# Editing a helical minibinder against a LytTR-type domain

A phenylalanine on a beta strand, with tyrosines and charged side chains nearby, marks the binding site on this HTH LytTR-type domain-containing protein from Lachnospiraceae. The structures and binding effects described here all come from computation, and none has been tested experimentally.

Target sequence: MKISMEQVEPGKEEVLIRYWEFTPELRRILDFLQKGSPVIMGKNENGQCRLLPEQIYYFERVDDRVFAYTKGQEYQVTLTLREAEERLKGHGFFRCNKSFVVNIDRIVSVRSQMGNRIDALLDNQEHVIISRRYVKEFRERLKGGKERG

Starting binder, 85 residues: DRERLEEALRRLRGDPGFRRTAYRLRNNDDPKFAAYMLFRRFIRYLRANGIAGGFTAEYKRELYREFKDEFERLAEEFREEFRRQ

The two are predicted to dock like this:
Amino acid sequence: MKISMEQVEPGKEEVLIRYWEFTPELRRILDFLQKGSPVIMGKNENGQCRLLPEQIYYFERVDDRVFAYTKGQEYQVTLTLREAEERLKGHGFFRCNKSFVVNIDRIVSVRSQMGNRIDALLDNQEHVIISRRYVKEFRERLKGGKERG
Amino acid sequence: DRERLEEALRRLRGDPGFRRTAYRLRNNDDPKFAAYMLFRRFIRYLRANGIAGGFTAEYKRELYREFKDEFERLAEEFREEFRRQ
Repeated sequence: MKISMEQVEPGKEEVLIRYWEFTPELRRILDFLQKGSPVIMGKNENGQCRLLPEQIYYFERVDDRVFAYTKGQEYQVTLTLREAEERLKGHGFFRCNKSFVVNIDRIVSVRSQMGNRIDALLDNQEHVIISRRYVKEFRERLKGGKERG
Repeated sequence: DRERLEEALRRLRGDPGFRRTAYRLRNNDDPKFAAYMLFRRFIRYLRANGIAGGFTAEYKRELYREFKDEFERLAEEFREEFRRQ
């Protein structure tokens, strides 16, 4: 594989991939470029902070703002829930109701509830409700995850 | 228990960690953000002191709706208290 690099002006950076076949190796490269180091900018009482997807348990919309929750700290982010869901899809994030996008990799157990809802326990001892509308997709996601574990 | 929650909030107003957070937020130009950050400290205080266990997201949202205006007022009170510090 030939790799070429050219220094360009700020804001003109790009990656060009030319390929003959869509191979598993190419898929891993694309996964890295799109998922490997997404950085979410957040703010709290101490100012601006960089957040990595693995630090985040869930995003929640509160009024007209979105917050990312880590293990002891909350950060306002500029992402919408839809953007969080889309950008972090490959990092285990799943839209579980209108107000929440949860990190499935942080779920340690699930429990069925009335009204066809699911109570998901996170490894920080918090609970998130998977609402009826999202339960089918959630169970399909868990089936893939259970085969790993 | 509503009475336990109100008592907890009265005690929290004097808590050094809580006041430190309020101090750091004193010059923030987004009062609703400041109020929410203080509300999250209240949630942590409740959990740390066993005042309410088993917090669901739904219960936390109900608490926020109930106490939102109070935390907005509280954030402004601290802003005025700390203006010269």

Each candidate edits the binder and is compared with the working design, the best one so far.

## 1. Arg24→Asn

Arg24, on the binder's second helix, packs against target Glu45 and hydrogen-bonds to target Asn46. Given Arg24→Asn, predicted binding stays about level.

Asparagine keeps both interactions, which suggests that they need neither arginine's length nor its charge. The working design retains Arg24.

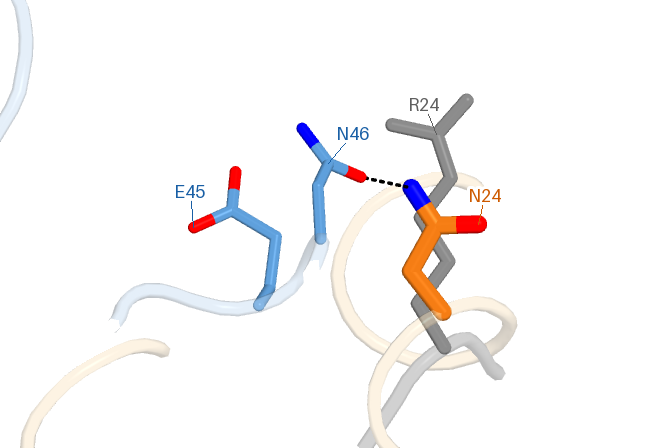
Arg24→Asn beside target Glu45 and Asn46, with the old side chain in gray, the new one in orange and target residues in blue. Dashes in these pictures mark polar contacts in a single prediction; some don't hold up in repeat predictions, and the text doesn't count them.

## 2. Thr21→Gly

Binder Thr21, a turn earlier on the same helix, also rests against Glu45 in the target's loop. The Thr21→Gly variant's predicted engagement with the target fades sharply.

The model cannot place this candidate reliably. Glycine removes the packing side chain and tends to destabilize helices, and either effect could contribute. Thr21 stays.

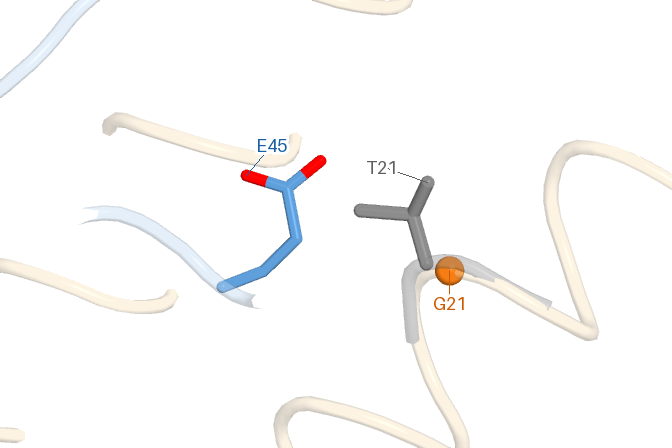
Thr21→Gly near target Glu45.

## 3. Leu25→Arg

Leu25 is another second-helix residue that packs on target Glu45. If Leu25→Arg is introduced, binding is expected to weaken greatly.

No dependable binding arrangement emerges. Although arginine could in principle pair with the glutamate, the position probably needs compact, nonpolar packing more than an opposite charge. The edit is dropped.

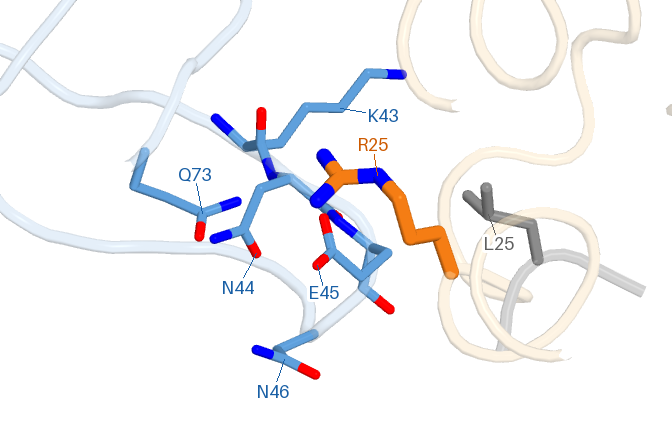
Leu25→Arg, with the variant laid onto the earlier design's pose, near target Lys43, Asn44, Glu45, Asn46 and Gln73.

## 4. Lys68→Tyr

Lys68, on the binder's fourth helix, forms a salt bridge with target Asp63. Bearing Lys68→Tyr, the binder is predicted to bind less strongly.

Its position on the target becomes uncertain. A neutral tyrosine cannot replace the charge pair, which plausibly accounts for the decline. Lys68 is kept.

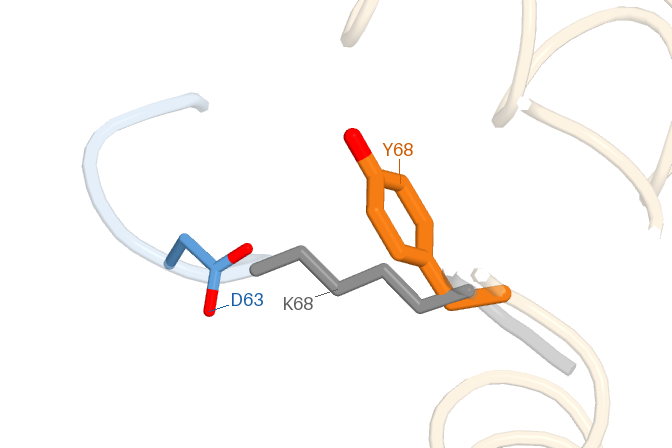
Lys68→Tyr beside target Asp63.

## 5. Phe33→Met

Phe33, on the binder's third helix, lies against target Lys43, Asn44, Phe67 and Gln76. In the model, Phe33→Met weakens the interaction.

Methionine keeps the other neighbors but loses Asn44. A broad, rigid ring seems to cover this stretch of sheet better than a narrow, flexible chain, and Phe33 remains.

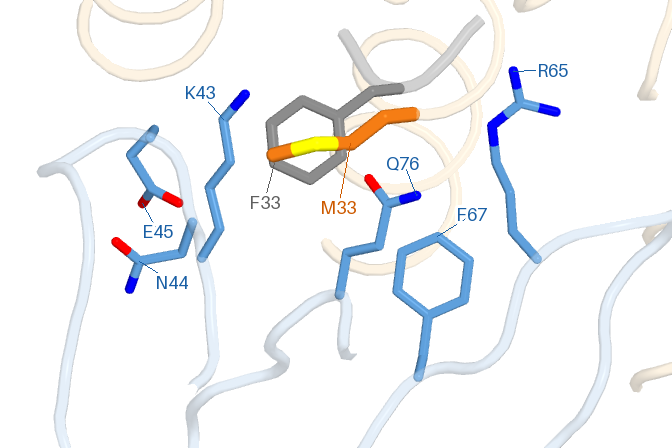
Phe33→Met among target Lys43, Asn44, Phe67 and Gln76.

## 6. Tyr36→Phe

Tyr36, on the third helix, packs on target Val62 and Phe67 and hydrogen-bonds to target Tyr69. Carrying Tyr36→Phe, the binder is predicted to bind better than the working design.

The ring keeps its packing and gives up the hydrogen bond. Elsewhere, binder Thr56 gains contact with target His127 and Ile129, and binder Ala57 with target Tyr58. Binder Met37 leaves target Glu74, and salt bridges from binder Arg41 and Glu58 to target Glu45 and Arg117, respectively, disappear. The hydroxyl may have cost more to bury than its bond repaid, though the wider shifts leave the cause uncertain. The edit joins the working design.

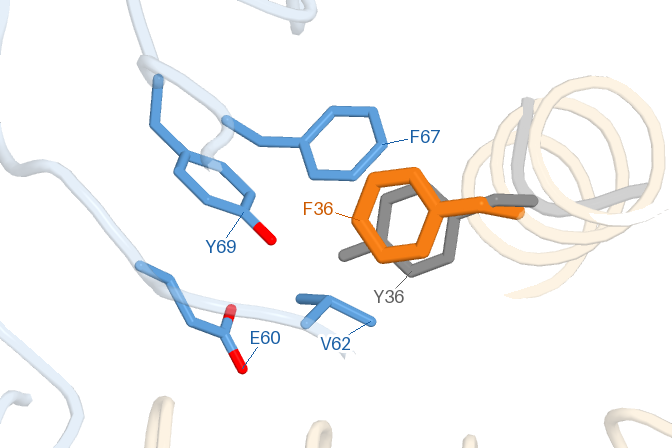
Tyr36→Phe beside target Val62, Phe67 and Tyr69.

## 7. Met37→Phe

Met37, next along the third helix, now touches only target Asn44. With Met37→Phe, computed binding rises.

The new ring keeps Asn44 and reaches target Phe67, Glu74 and Tyr75, while binder Phe33 loses its contact with Phe67. A flat aromatic side chain probably fills space that methionine left open across these strands. Phe37 is carried forward.

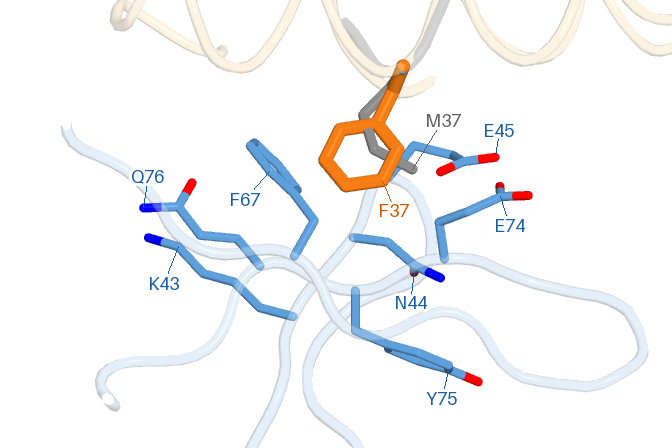
Met37→Phe among target Asn44, Phe67, Glu74 and Tyr75.

## 8. Phe37→Leu

Binder Phe37 spans target Asn44, Phe67, Glu74 and Tyr75. The Phe37→Leu variant's engagement with the target is predicted to fall steeply.

Leucine touches Asn44 and Glu74 but misses both aromatic residues. Binder Phe33 returns to Phe67, while binder Thr56 and Ala57 lose their packing on target His127 and Tyr58. Nonpolar character alone appears insufficient without the ring's reach. The working design keeps Phe37.

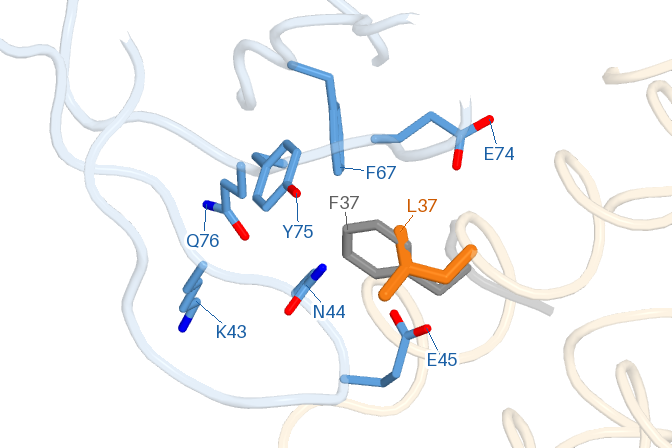
Phe37→Leu among target Asn44, Phe67, Glu74 and Tyr75.

## 9. Ala57→Leu

Ala57, on the binder's fourth helix, packs on target Tyr58 and Phe100 and shares a backbone hydrogen bond with target His127. If Ala57→Leu is introduced, binding is expected to improve.

Leucine packs on the same rings, although the backbone bond is lost, as are a few other contacts, including that of binder Thr56 with His127. The larger side chain likely buries more of this aromatic patch than a methyl group can. Leu57 enters the working design.

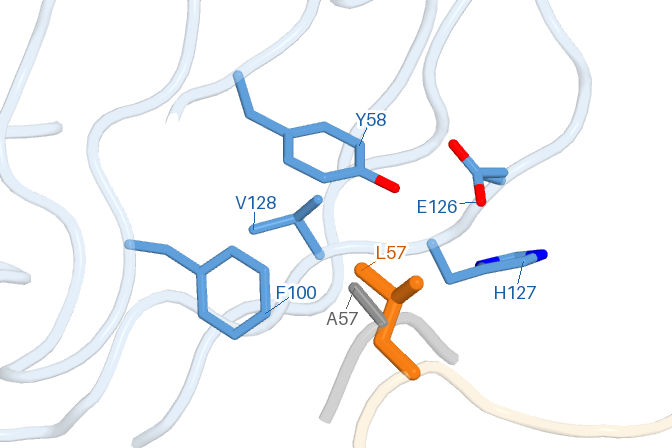
Ala57→Leu near target Tyr58, Phe100 and His127.

## 10. Arg79→Lys

Arg79 lies far along the binder's fourth helix and has no persistent contact with the target. Bearing Arg79→Lys, the binder has essentially unchanged predicted affinity.

Lysine also stays clear of the target, and a charge-preserving exchange away from the interface presumably has little to disturb. The edit is not adopted.

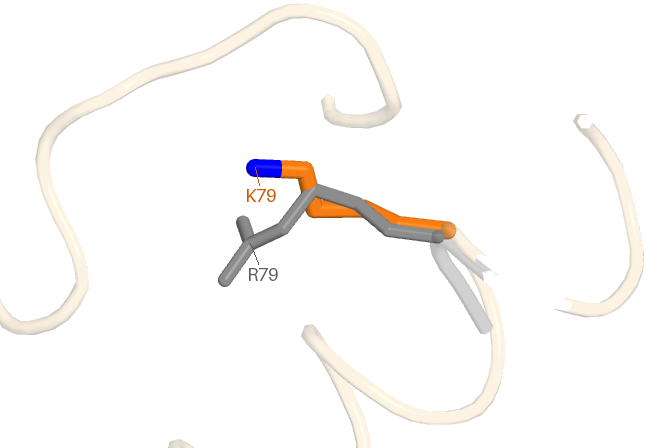
Arg79→Lys, with no target residue close enough to be drawn.

## 11. Phe37→Trp

The ring of binder Phe37 sits against target Asn44, Phe67, Glu74 and Tyr75. The modeled effect of Phe37→Trp is a much weaker interaction.

The candidate has no convincing placement on the target. Tryptophan's fused rings may be too bulky here; together with methionine and leucine, it points to a space closely matched to phenylalanine. Phe37 stays.

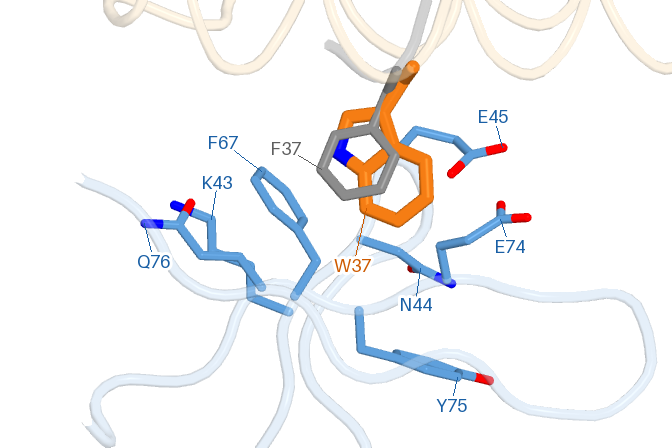
Phe37→Trp near target Asn44, Phe67, Glu74 and Tyr75.

## 12. Phe36→His

In the working design, binder Phe36 packs on target Phe67. Carrying Phe36→His, the binder is predicted to bind far worse.

Histidine still touches Phe67 and restores a hydrogen bond to target Tyr69. Binder Arg40 gains a salt bridge with target Glu126, while binder Arg61 loses packing on target Glu60. Tyrosine and histidine both bond to Tyr69 and both trail phenylalanine, suggesting that this spot prefers a wholly nonpolar ring. Phe36 is retained.

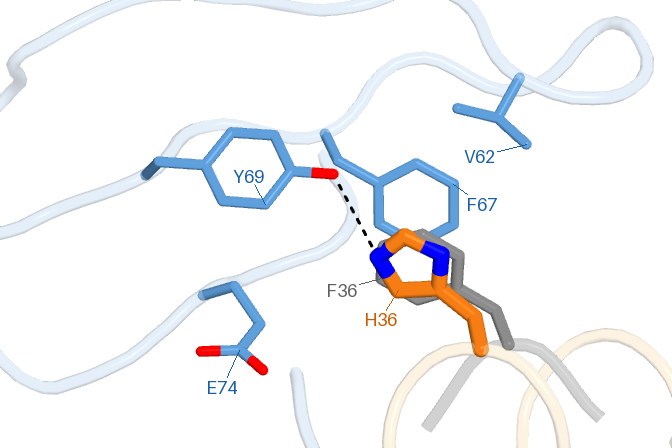
Phe36→His beside target Val62, Phe67, Tyr69 and Glu74.

## 13. Glu58→Phe

Binder Glu58, on the fourth helix, paired with target Arg117 at the start but now has no lasting partner on the target. Given Glu58→Phe, predicted binding drops sharply.

Phenylalanine finds no steady partner either, and other binder residues actually gain contacts, so the contacts do not explain the result. Exposing a nonpolar ring in place of a charge is one possible cost. Glu58 remains.

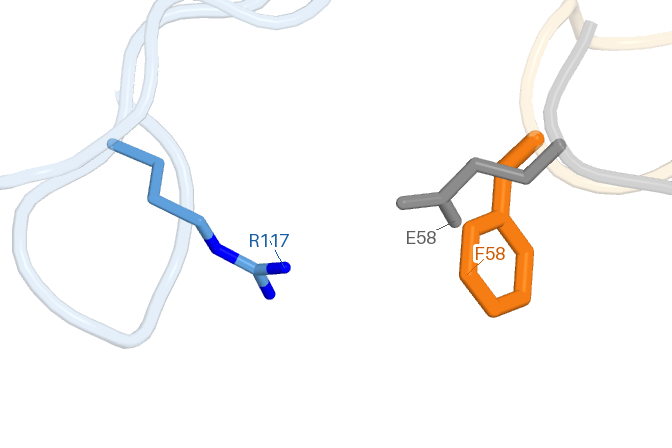
Glu58→Phe near target Arg117.

## 14. Thr21→Asn

Thr21 still packs from the binder's second helix onto target Glu45. The Thr21→Asn variant's engagement with the target likely fades by a large margin, according to the model.

As with glycine, the bound arrangement is unresolved. Both replacements lack threonine's branched shape and methyl group, which may be what fits against this loop. The edit is discarded.

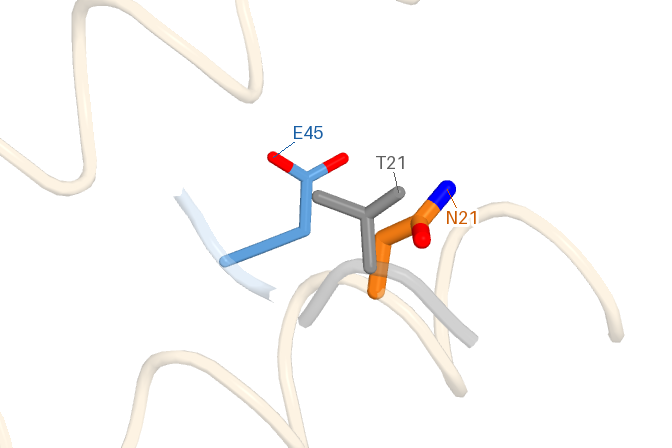
Thr21→Asn near target Glu45.

## 15. Arg61→Glu

Binder Arg61, on the fourth helix, packs on target Glu60 and Phe100 and forms a salt bridge with that glutamate. It also hydrogen-bonds to target Ser99 and to the backbone of the target's own Arg61. If Arg61→Glu is introduced, binding is expected to weaken severely.

Glutamate only grazes Glu60, Ser99 and Phe100. It is shorter, cannot donate arginine's hydrogen bonds and brings a like charge toward Glu60, all of which probably contribute. The binder keeps Arg61.

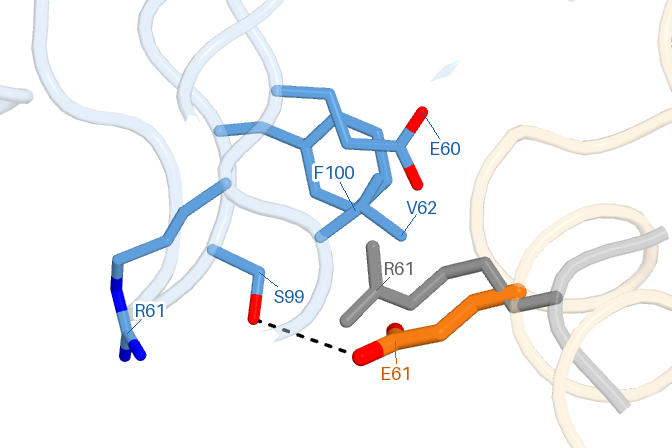
Binder Arg61→Glu near target Glu60, Arg61, Ser99 and Phe100.

## 16. Leu57→Met

Binder Leu57 rests on target Tyr58 and Phe100. Bearing Leu57→Met, the binder is predicted to bind with about the same strength.

Methionine keeps both rings and extends to target Glu126, His127 and Val128. The wider reach brings no clear benefit, suggesting that what matters is covering the aromatic patch with something larger than alanine. Leu57 stays in the working design.

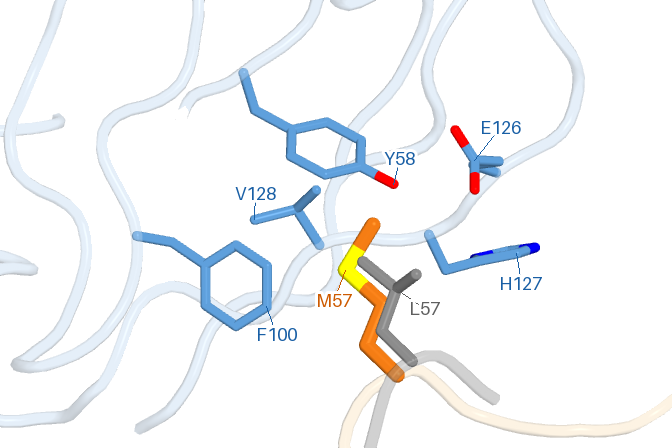
Leu57→Met among target Tyr58, Phe100, Glu126, His127 and Val128.

## 17. Phe37→Leu

This edit recurs with Leu57 now present, and binder Phe37 still touching target Asn44, Phe67, Glu74 and Tyr75. In this setting, Phe37→Leu is predicted to weaken the interaction, though less drastically than before.

Leucine packs on target Asn44 and Glu45 and again misses Phe67 and Tyr75. Binder Phe33, Phe36 and Leu57 pick up target Phe67, Val62 and Val128, respectively, but apparently cannot make up for the missing ring. Phe37 is kept.

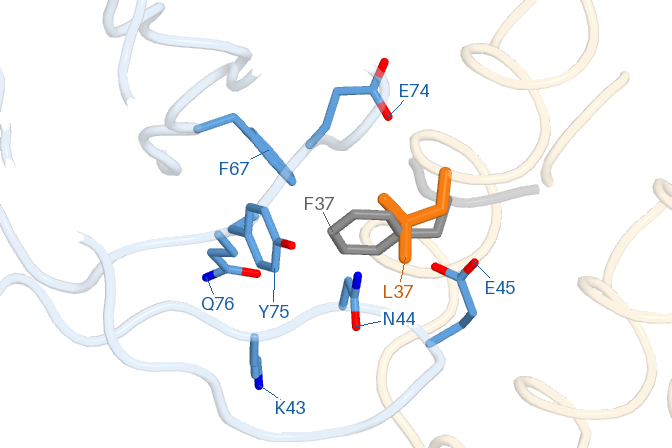
Phe37→Leu near target Asn44, Glu45, Phe67, Glu74 and Tyr75.

## What the target asks of a binder

The best design overall carries Tyr36→Phe + Met37→Phe + Ala57→Leu. It is predicted to bind far better than the starting binder, and its interface is modeled with confidence.

Final sequence: DRERLEEALRRLRGDPGFRRTAYRLRNNDDPKFAAFFLFRRFIRYLRANGIAGGFTLEYKRELYREFKDEFERLAEEFREEFRRQ

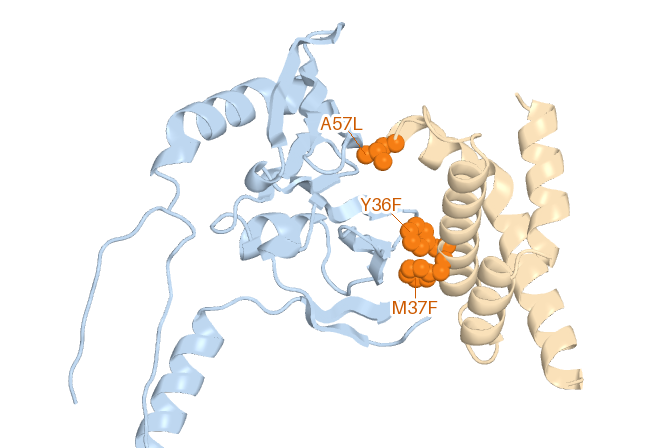
The whole final complex, with the target in pale blue, the binder in pale orange and the side chains that differ from the start as orange spheres.

The predictions favor phenylalanines at binder positions 33, 36 and 37, covering the target's sheet around Asn44, Phe67 and Tyr75. Position 57 does best with a medium-sized nonpolar side chain, leucine or methionine, against target Tyr58 and Phe100. At the target's Glu45 loop, the models prefer the compact packing of binder Thr21 and Leu25, while position 24 accepts arginine or asparagine.

Around this packing, the predictions favor positive side chains facing the target's acids: binder Arg61 at Glu60 and binder Lys68 at Asp63. Further salt bridges, untested by any edit, join binder Arg40 and Arg44 to target Glu74, binder Lys60 to target Glu126, and binder Asp30 to target Arg65.

In the binder, the predictions argue against glycine or asparagine at 21, arginine at 25, methionine at 33, a polar ring at 36, and a nonaromatic or oversized side chain at 37. They also disfavor phenylalanine at 58, charge reversal at 61 and tyrosine at 68. On this surface, a well-fitting nonpolar side chain appears to be worth more than an added hydrogen bond, provided the surrounding charges stay complementary.